User: How does this minibinder sit on its target, flowering-plant vacuolar protein sorting-associated protein 35?

Target: MNVFGVENRDTLTHKATGYSAKLLKKPDQCRAVYACSHLFWVDEQDGTKDGERVLLCLKRALRIANAAQQMANATRGSSGPVILFIEILNKYIYFFEKGNPQITSSVLQGLIELIKTEMQSDSTSDPSADAFLASTLRYIQFQKQKGGVMGEKYEPIKV

Starting design: AEEEAVKVFEQLFKIVRKFQKIQAKKRRIVRKLKRLIKRLKKKGGDDDSKKLKKKIKKAKKKIKKLRKKINKLADEILDIIDELEDVDDDD

Predicted starting complex, target first:
Amino acid sequence: MNVFGVENRDTLTHKATGYSAKLLKKPDQCRAVYACSHLFWVDEQDGTKDGERVLLCLKRALRIANAAQQMANATRGSSGPVILFIEILNKYIYFFEKGNPQITSSVLQGLIELIKTEMQSDSTSDPSADAFLASTLRYIQFQKQKGGVMGEKYEPIKV
Amino acid sequence: AEEEAVKVFEQLFKIVRKFQKIQAKKRRIVRKLKRLIKRLKKKGGDDDSKKLKKKIKKAKKKIKKLRKKINKLADEILDIIDELEDVDDDD
């Protein structure tokens, strides 16, 4: 999907919605927070690359996602909470591949295990989250099988 | 709780816009600095070389000042993000 691209996350997202009522709910708060990670690491010539602040954003997003899951568990089943963790995992993967030294294979492994545990927690299965996690894990496995520099980066990660 | 979250997000958006604006300004000056350095290497007369060195020094000073401002704004963004947890304690 190249129409929407990476460039839209930092510029158009801030313009399009303006932090309306959508940002009042925990899932939208989580998404706004993990989007802030791109303020601190821009994959362009002369772009900022602040790996520590990227990780701080992503950790905060995880805390918000956890709060959202706790709220959903207390009410009607929502298909949103677990998918937030997988969204954040894909952000971790992005920065991992870009060479953020704060995001190691051990960090990715820990987050993958957390997500598997959260999905094994009871409550209603979320087919969208299942499919997203499966797709993410297939991507990692494909990179390992393909080899090269990126395959070697993923080699320590057990999927 | 929802009204407080909206206020915090409005504050966040405002600071993010300022951060991005200052980042863009720094990037533009970095590009100017690179062009000035390239011109200096190609040699000019003594007058050209002296003017270029002065412009290079001025650009480097401005970049350093903008980096400090960007770092301060980055801390403010993270502080605001921390406030999001506090806003949601009340329900």

Reply: Two binder helices lie against a largely helical surface. The first covers target Tyr19, Leu24, Cys36, Leu39 and Phe40. The second shares Cys36 and Phe40 and pairs acidic side chains with target Arg53, Arg60 and Arg63. All structures and binding outcomes here are computed, not measured. Edits are always to the binder, and each candidate is compared with the template, the best design so far.

User: Say whether Phe19 to Tyr with Leu78 to Met raises predicted binding.

Reply: It does. Tyr19 still rests against target Leu39 and Phe40 and adds a hydrogen bond to the Leu39 backbone. Flexible Met78 keeps target Arg53 and Leu56 while reaching Phe40 and Cys57. Either gain may outweigh binder Arg27's lost salt bridge. This becomes the template.

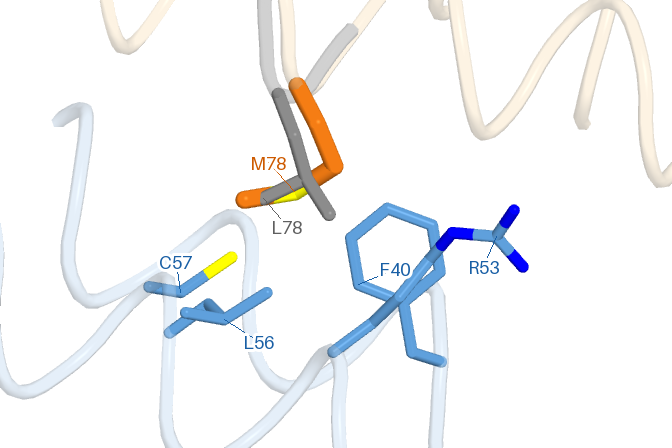
Leu78 to Met beside target Phe40, Arg53, Leu56 and Cys57, with the old side chain gray, the new orange and target residues blue. Only one of the repeated predictions is pictured each time, with dashes for its possible hydrogen bonds; the text follows the consensus of the predictions, so the two can differ.

User: With Glu10 to Pro and Arg17 to Gly, is the binder predicted to bind more tightly?

Reply: No, binding is essentially unchanged. Pro10 grazes target Thr17, as Arg17 did, while Gly17 has no lasting partner. The pose shifts and binder Val6 leaves target Leu24. Both new residues tend to destabilize helices, but neither replaces a substantial contact.

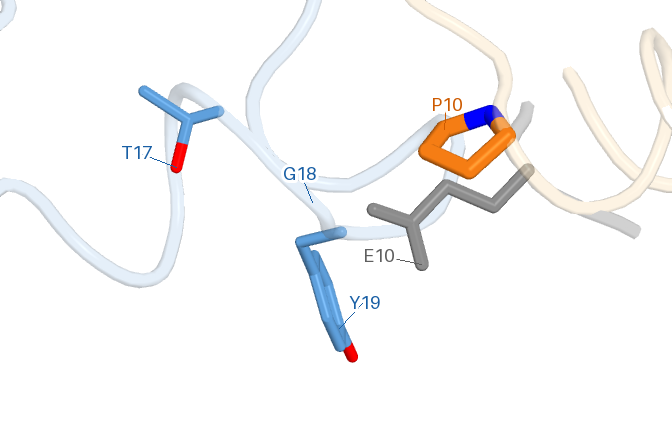
Glu10 to Pro near target Thr17, Gly18 and Tyr19, with the old binder overlaid on the new pose.

User: Do Tyr19 to Arg and Glu85 to His make a better binder?

Reply: No, a far worse one by prediction. Arg19 keeps the backbone hydrogen bond and target Phe40 but stops packing against Leu39. His85 only brushes target Arg60, where glutamate paired with Arg60 and Arg63. Both losses could contribute.

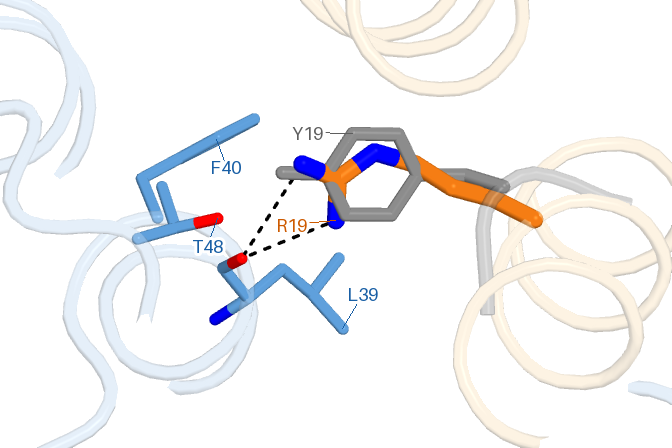
Tyr19 to Arg beside target Leu39, Phe40 and Thr48.

User: Say whether Ala5 to Leu, Leu12 to Arg and Asn71 to Trp raise binding.

Reply: They don't; predicted binding falls sharply. Leu5 loses alanine's faint contacts, Arg12 abandons target Cys36, and Trp71 leans on target Arg53 without asparagine's hydrogen bond. A charge probably suits the nonpolar spot by Cys36 poorly, though no edit is isolated.

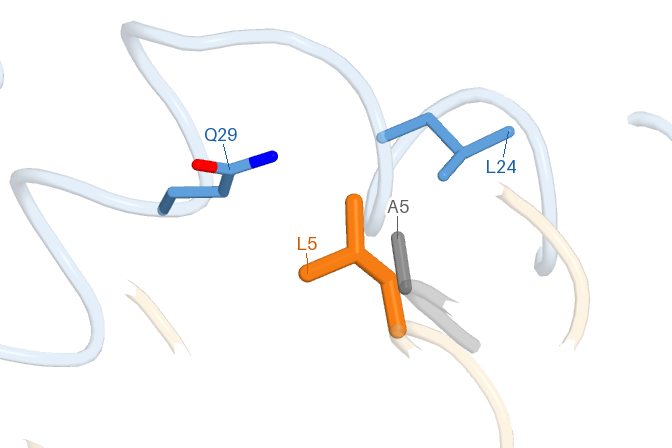
Ala5 to Leu near target Leu24 and Gln29.

User: Does the variant with Arg27 to Val and Asp75 to Met bind more tightly?

Reply: No, modelled binding is weaker. Val27 removes a positive charge near target Arg9 but gains no partner. Met75 merely skims target Arg53, and losing aspartate's salt bridge there is the likelier cost.

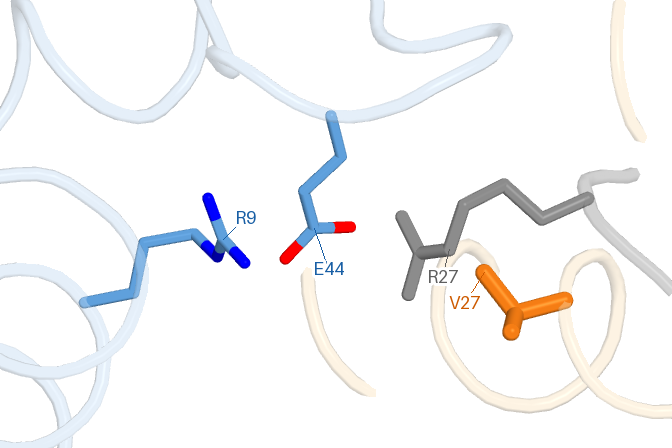
Arg27 to Val near target Arg9 and Glu44.

User: Do Ala5 to Pro and Phe13 to Arg make it a better binder?

Reply: No, it is predicted to be no different. Pro5 grazes target Leu24 and Gln29 as alanine did. Arg13 gives up the ring's packing against target Leu12 and Ala16, and the contacts don't explain why that costs so little.

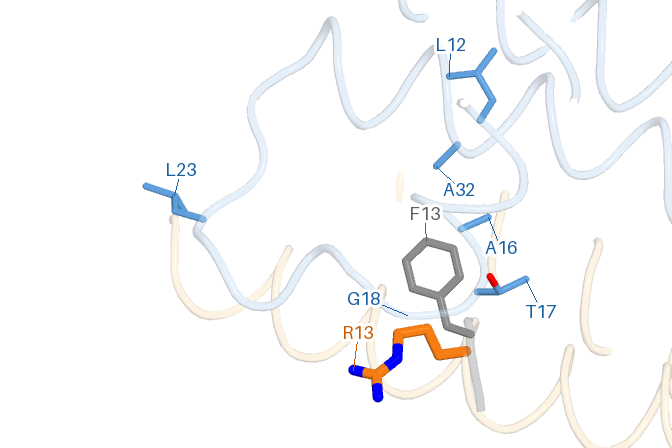
Phe13 to Arg near target Leu12, Ala16, Thr17 and Leu23.

User: Say whether Ile81 to Met with Val87 to Glu raises binding.

Reply: It doesn't; predicted binding is flat. Met81 keeps target Val33, Cys36 and Arg60 and adds Cys57, suggesting that isoleucine already fills this site adequately. Position 87 stays out of the interface.

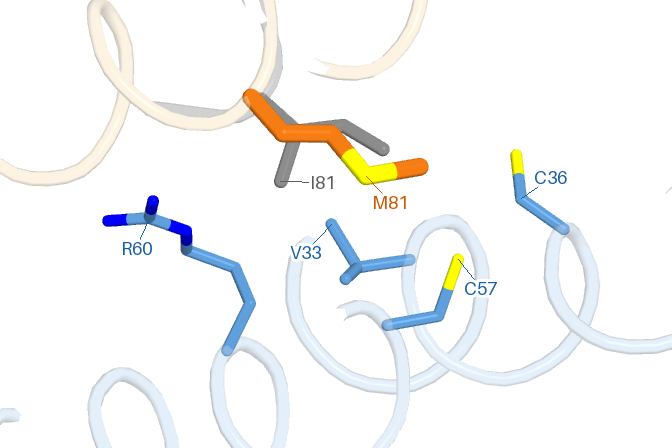
Ile81 to Met among target Val33, Cys36, Cys57 and Arg60.

User: With Glu2 to Ala, Phe13 to Tyr and Glu85 to Val, does it bind more tightly?

Reply: Yes, it is predicted to. Ala2 drops a faint touch on target Leu24, and Tyr13 moves from target Leu12 and Ala16 to Thr13. Val85 trades salt bridges for packing against target Arg60, Arg63 and Ile64, while binder Leu84 gains target Gln29. Arginine's hydrocarbon stem can accommodate a nonpolar neighbor, which may explain the gain. All three edits enter the template.

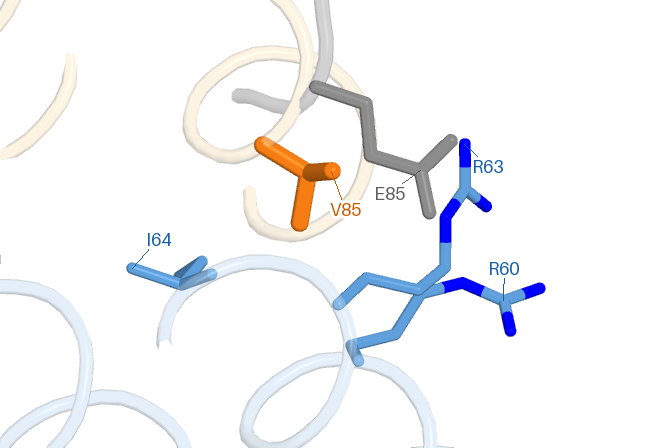
Glu85 to Val against target Arg60, Arg63 and Ile64.

User: Do Phe9 to Met and Asp89 to Glu make a better binder?

Reply: Yes, the predictions say they do. Met9 keeps target Leu24 and exchanges Leu12 and Ala32 for Gln29. Glu89, longer than the unpartnered aspartate, forms a salt bridge with target Arg63. Elsewhere, binder Gln23 hydrogen-bonds to target Thr48, binder Leu84 reaches target Ile64, and binder Asp91 takes over Asp88's bridge to target Lys26. Both edits join the template.

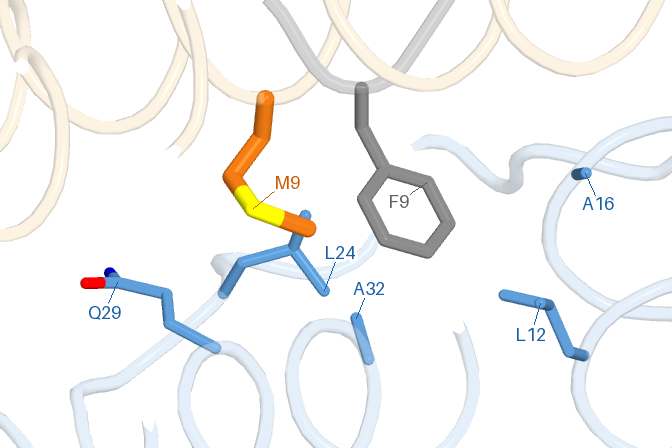
Phe9 to Met among target Leu12, Ala16, Leu24, Gln29 and Ala32.

User: Say whether Ala5 to His, Tyr19 to Ile and Asp88 to Trp raise binding.

Reply: They don't; computed binding stays level. His5 and Trp88 both hydrogen-bond to target Gln29, and Trp88 spreads from target Lys26 onto Ile64, Ala67 and Ala68. Ile19, however, loses target Phe40 and the hydrogen bond to Leu39. Gains and losses may cancel.

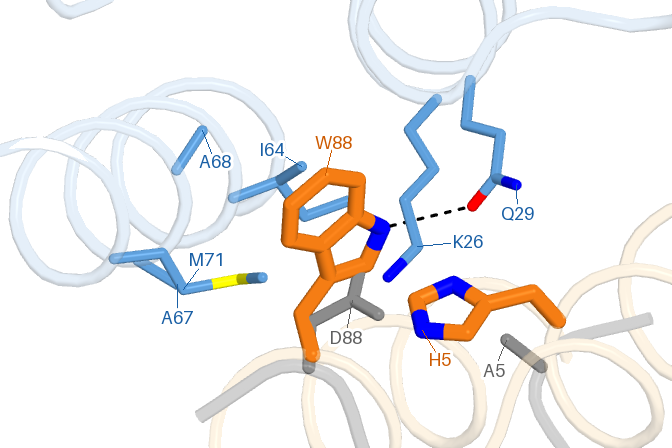
Asp88 to Trp and Ala5 to His near target Lys26, Gln29, Ile64 and Ala67.

User: Does the variant with Leu12 to Phe, Tyr13 to Glu and Asp88 to Ser bind more tightly?

Reply: No, binding is expected to weaken. Phe12 keeps target Cys36, but Glu13 leaves target Ala16 and Tyr19, where the ring now sits, for Thr17. Ser88 meets target Ile64 and makes a backbone hydrogen bond with Lys26. Binder Met9 and Leu84 lose target Gln29 and Ile64 respectively, so poorer packing overall may be responsible.

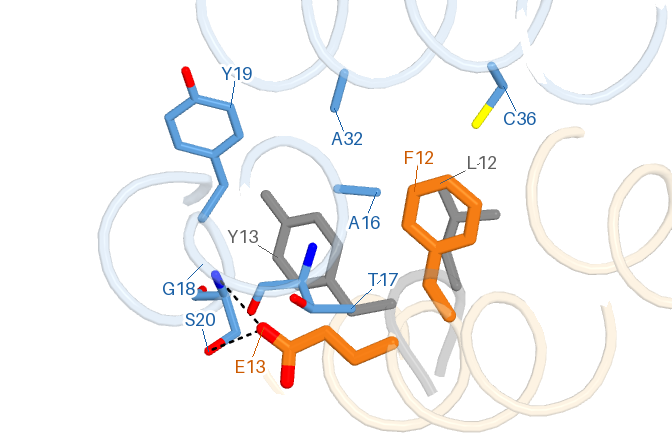
Tyr13 to Glu and Leu12 to Phe near target Ala16, Thr17, Tyr19 and Cys36.

User: Do Lys34 to Gln and Ala74 to Gly make it a better binder?

Reply: No, it looks no different in the predictions. Gln34 replaces the salt bridge to target Asp46 with a hydrogen bond. Gly74, lacking alanine's methyl, only grazes target Phe40 and Arg53. A new backbone hydrogen bond between binder Asn71 and target Arg53 may compensate.

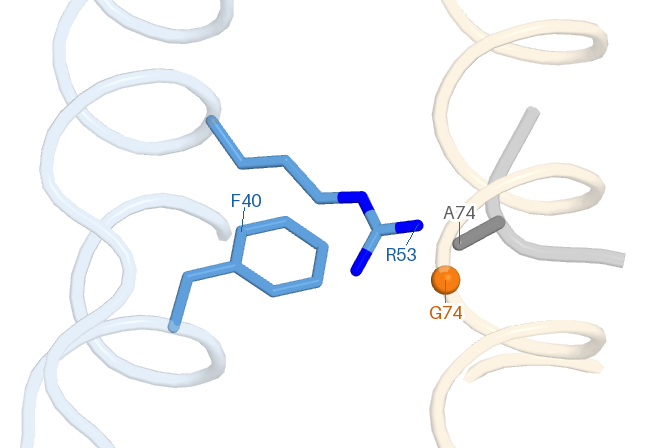
Ala74 to Gly beside target Phe40 and Arg53.

User: Say whether Ile81 to Met, Leu84 to Thr and Val85 to Met raise binding.

Reply: They don't; they greatly lower it in the model. Met81 swaps target Arg60 for Cys57, Thr84 loses target Gln29 and Ile64, and Met85 leaves both arginines for target Gln29 and Val33. The pose shifts, detaching binder Met9 and Leu12. Met81 was tolerated earlier, so suspicion falls on the other edits or the combination.

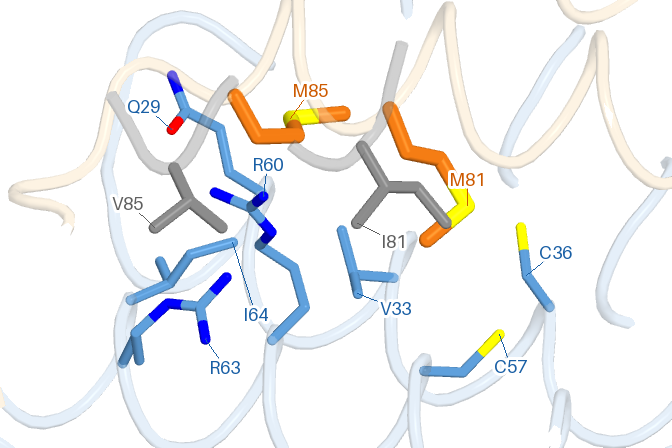
Ile81 to Met and Val85 to Met among target Gln29, Val33, Cys57, Arg60 and Ile64.

User: With Arg17 to Met and Lys34 to Arg, does it bind more tightly?

Reply: No, predicted binding hardly moves. Met17 lies against target Thr17 instead of Ala16. Arg34 preserves the salt bridge to target Asp46 and adds contact with Gln45. These look like equivalent exchanges.

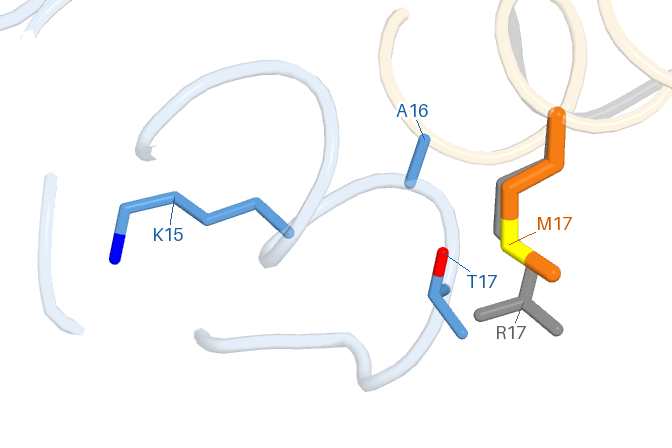
Arg17 to Met near target Lys15, Ala16 and Thr17.

User: Do Ile77 to Met, Asp82 to Glu and Asp91 to Phe make a better binder?

Reply: No, a much worse one is predicted. Met77 adds target Leu39 to Phe40, and Glu82 bridges to target Arg63 as well as Arg60. Phe91, in the tail, loses the salt bridge to target Lys26, but binder Asp88 picks it up. The contacts don't explain so large a drop.

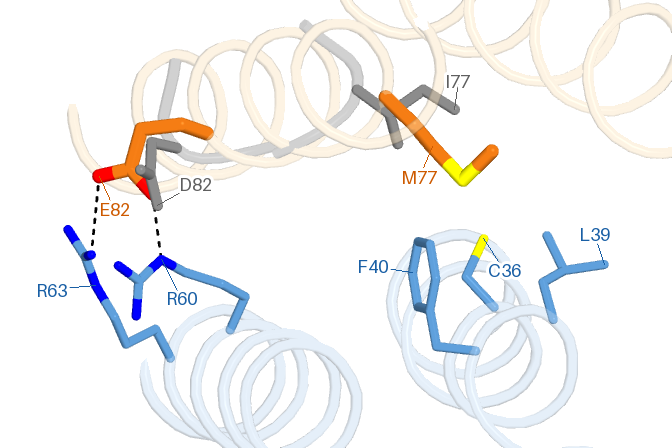
Ile77 to Met and Asp82 to Glu near target Leu39, Phe40, Arg60 and Arg63.

User: Which design is best overall, and what does this target want?

Reply: The template carrying Ala2, Met9, Tyr13, Tyr19, Met78, Val85 and Glu89 is predicted to bind far better than the start, with a confidently modelled interface.

Final design: AAEEAVKVMEQLYKIVRKYQKIQAKKRRIVRKLKRLIKRLKKKGGDDDSKKLKKKIKKAKKKIKKLRKKINKLADEIMDIIDELVDVDEDD

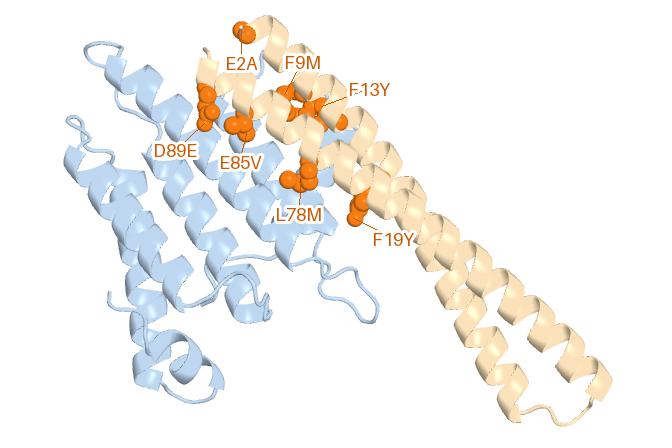
The final complex, with the target pale blue, the binder pale orange and changed side chains as orange spheres.

The predictions favor a nonpolar core, although grouped edits leave individual credit uncertain. On the binder's first helix, that means Met9 against target Leu24, Leu12 against Cys36, and Tyr19 covering Leu39 and Phe40 while donating a hydrogen bond. On the second, binder Ile77, Met78, Ile81, Leu84 and Val85 cover the target from Phe40 and Cys57 to Ile64.

Around that core, they favor polar binder partners for the target's basic residues: Asn71 and Asp75 for Arg53, Asp82 for Arg60, Glu89 for Arg63, and an aspartate for Lys26. Binder positions 17 and 34 appear tolerant. Changes to avoid, each seen only alongside others, are arginine at binder positions 12 or 19, glutamate at 13, losing the hydrogen bond or salt bridge to target Arg53, and shrinking binder Leu84 while enlarging Val85.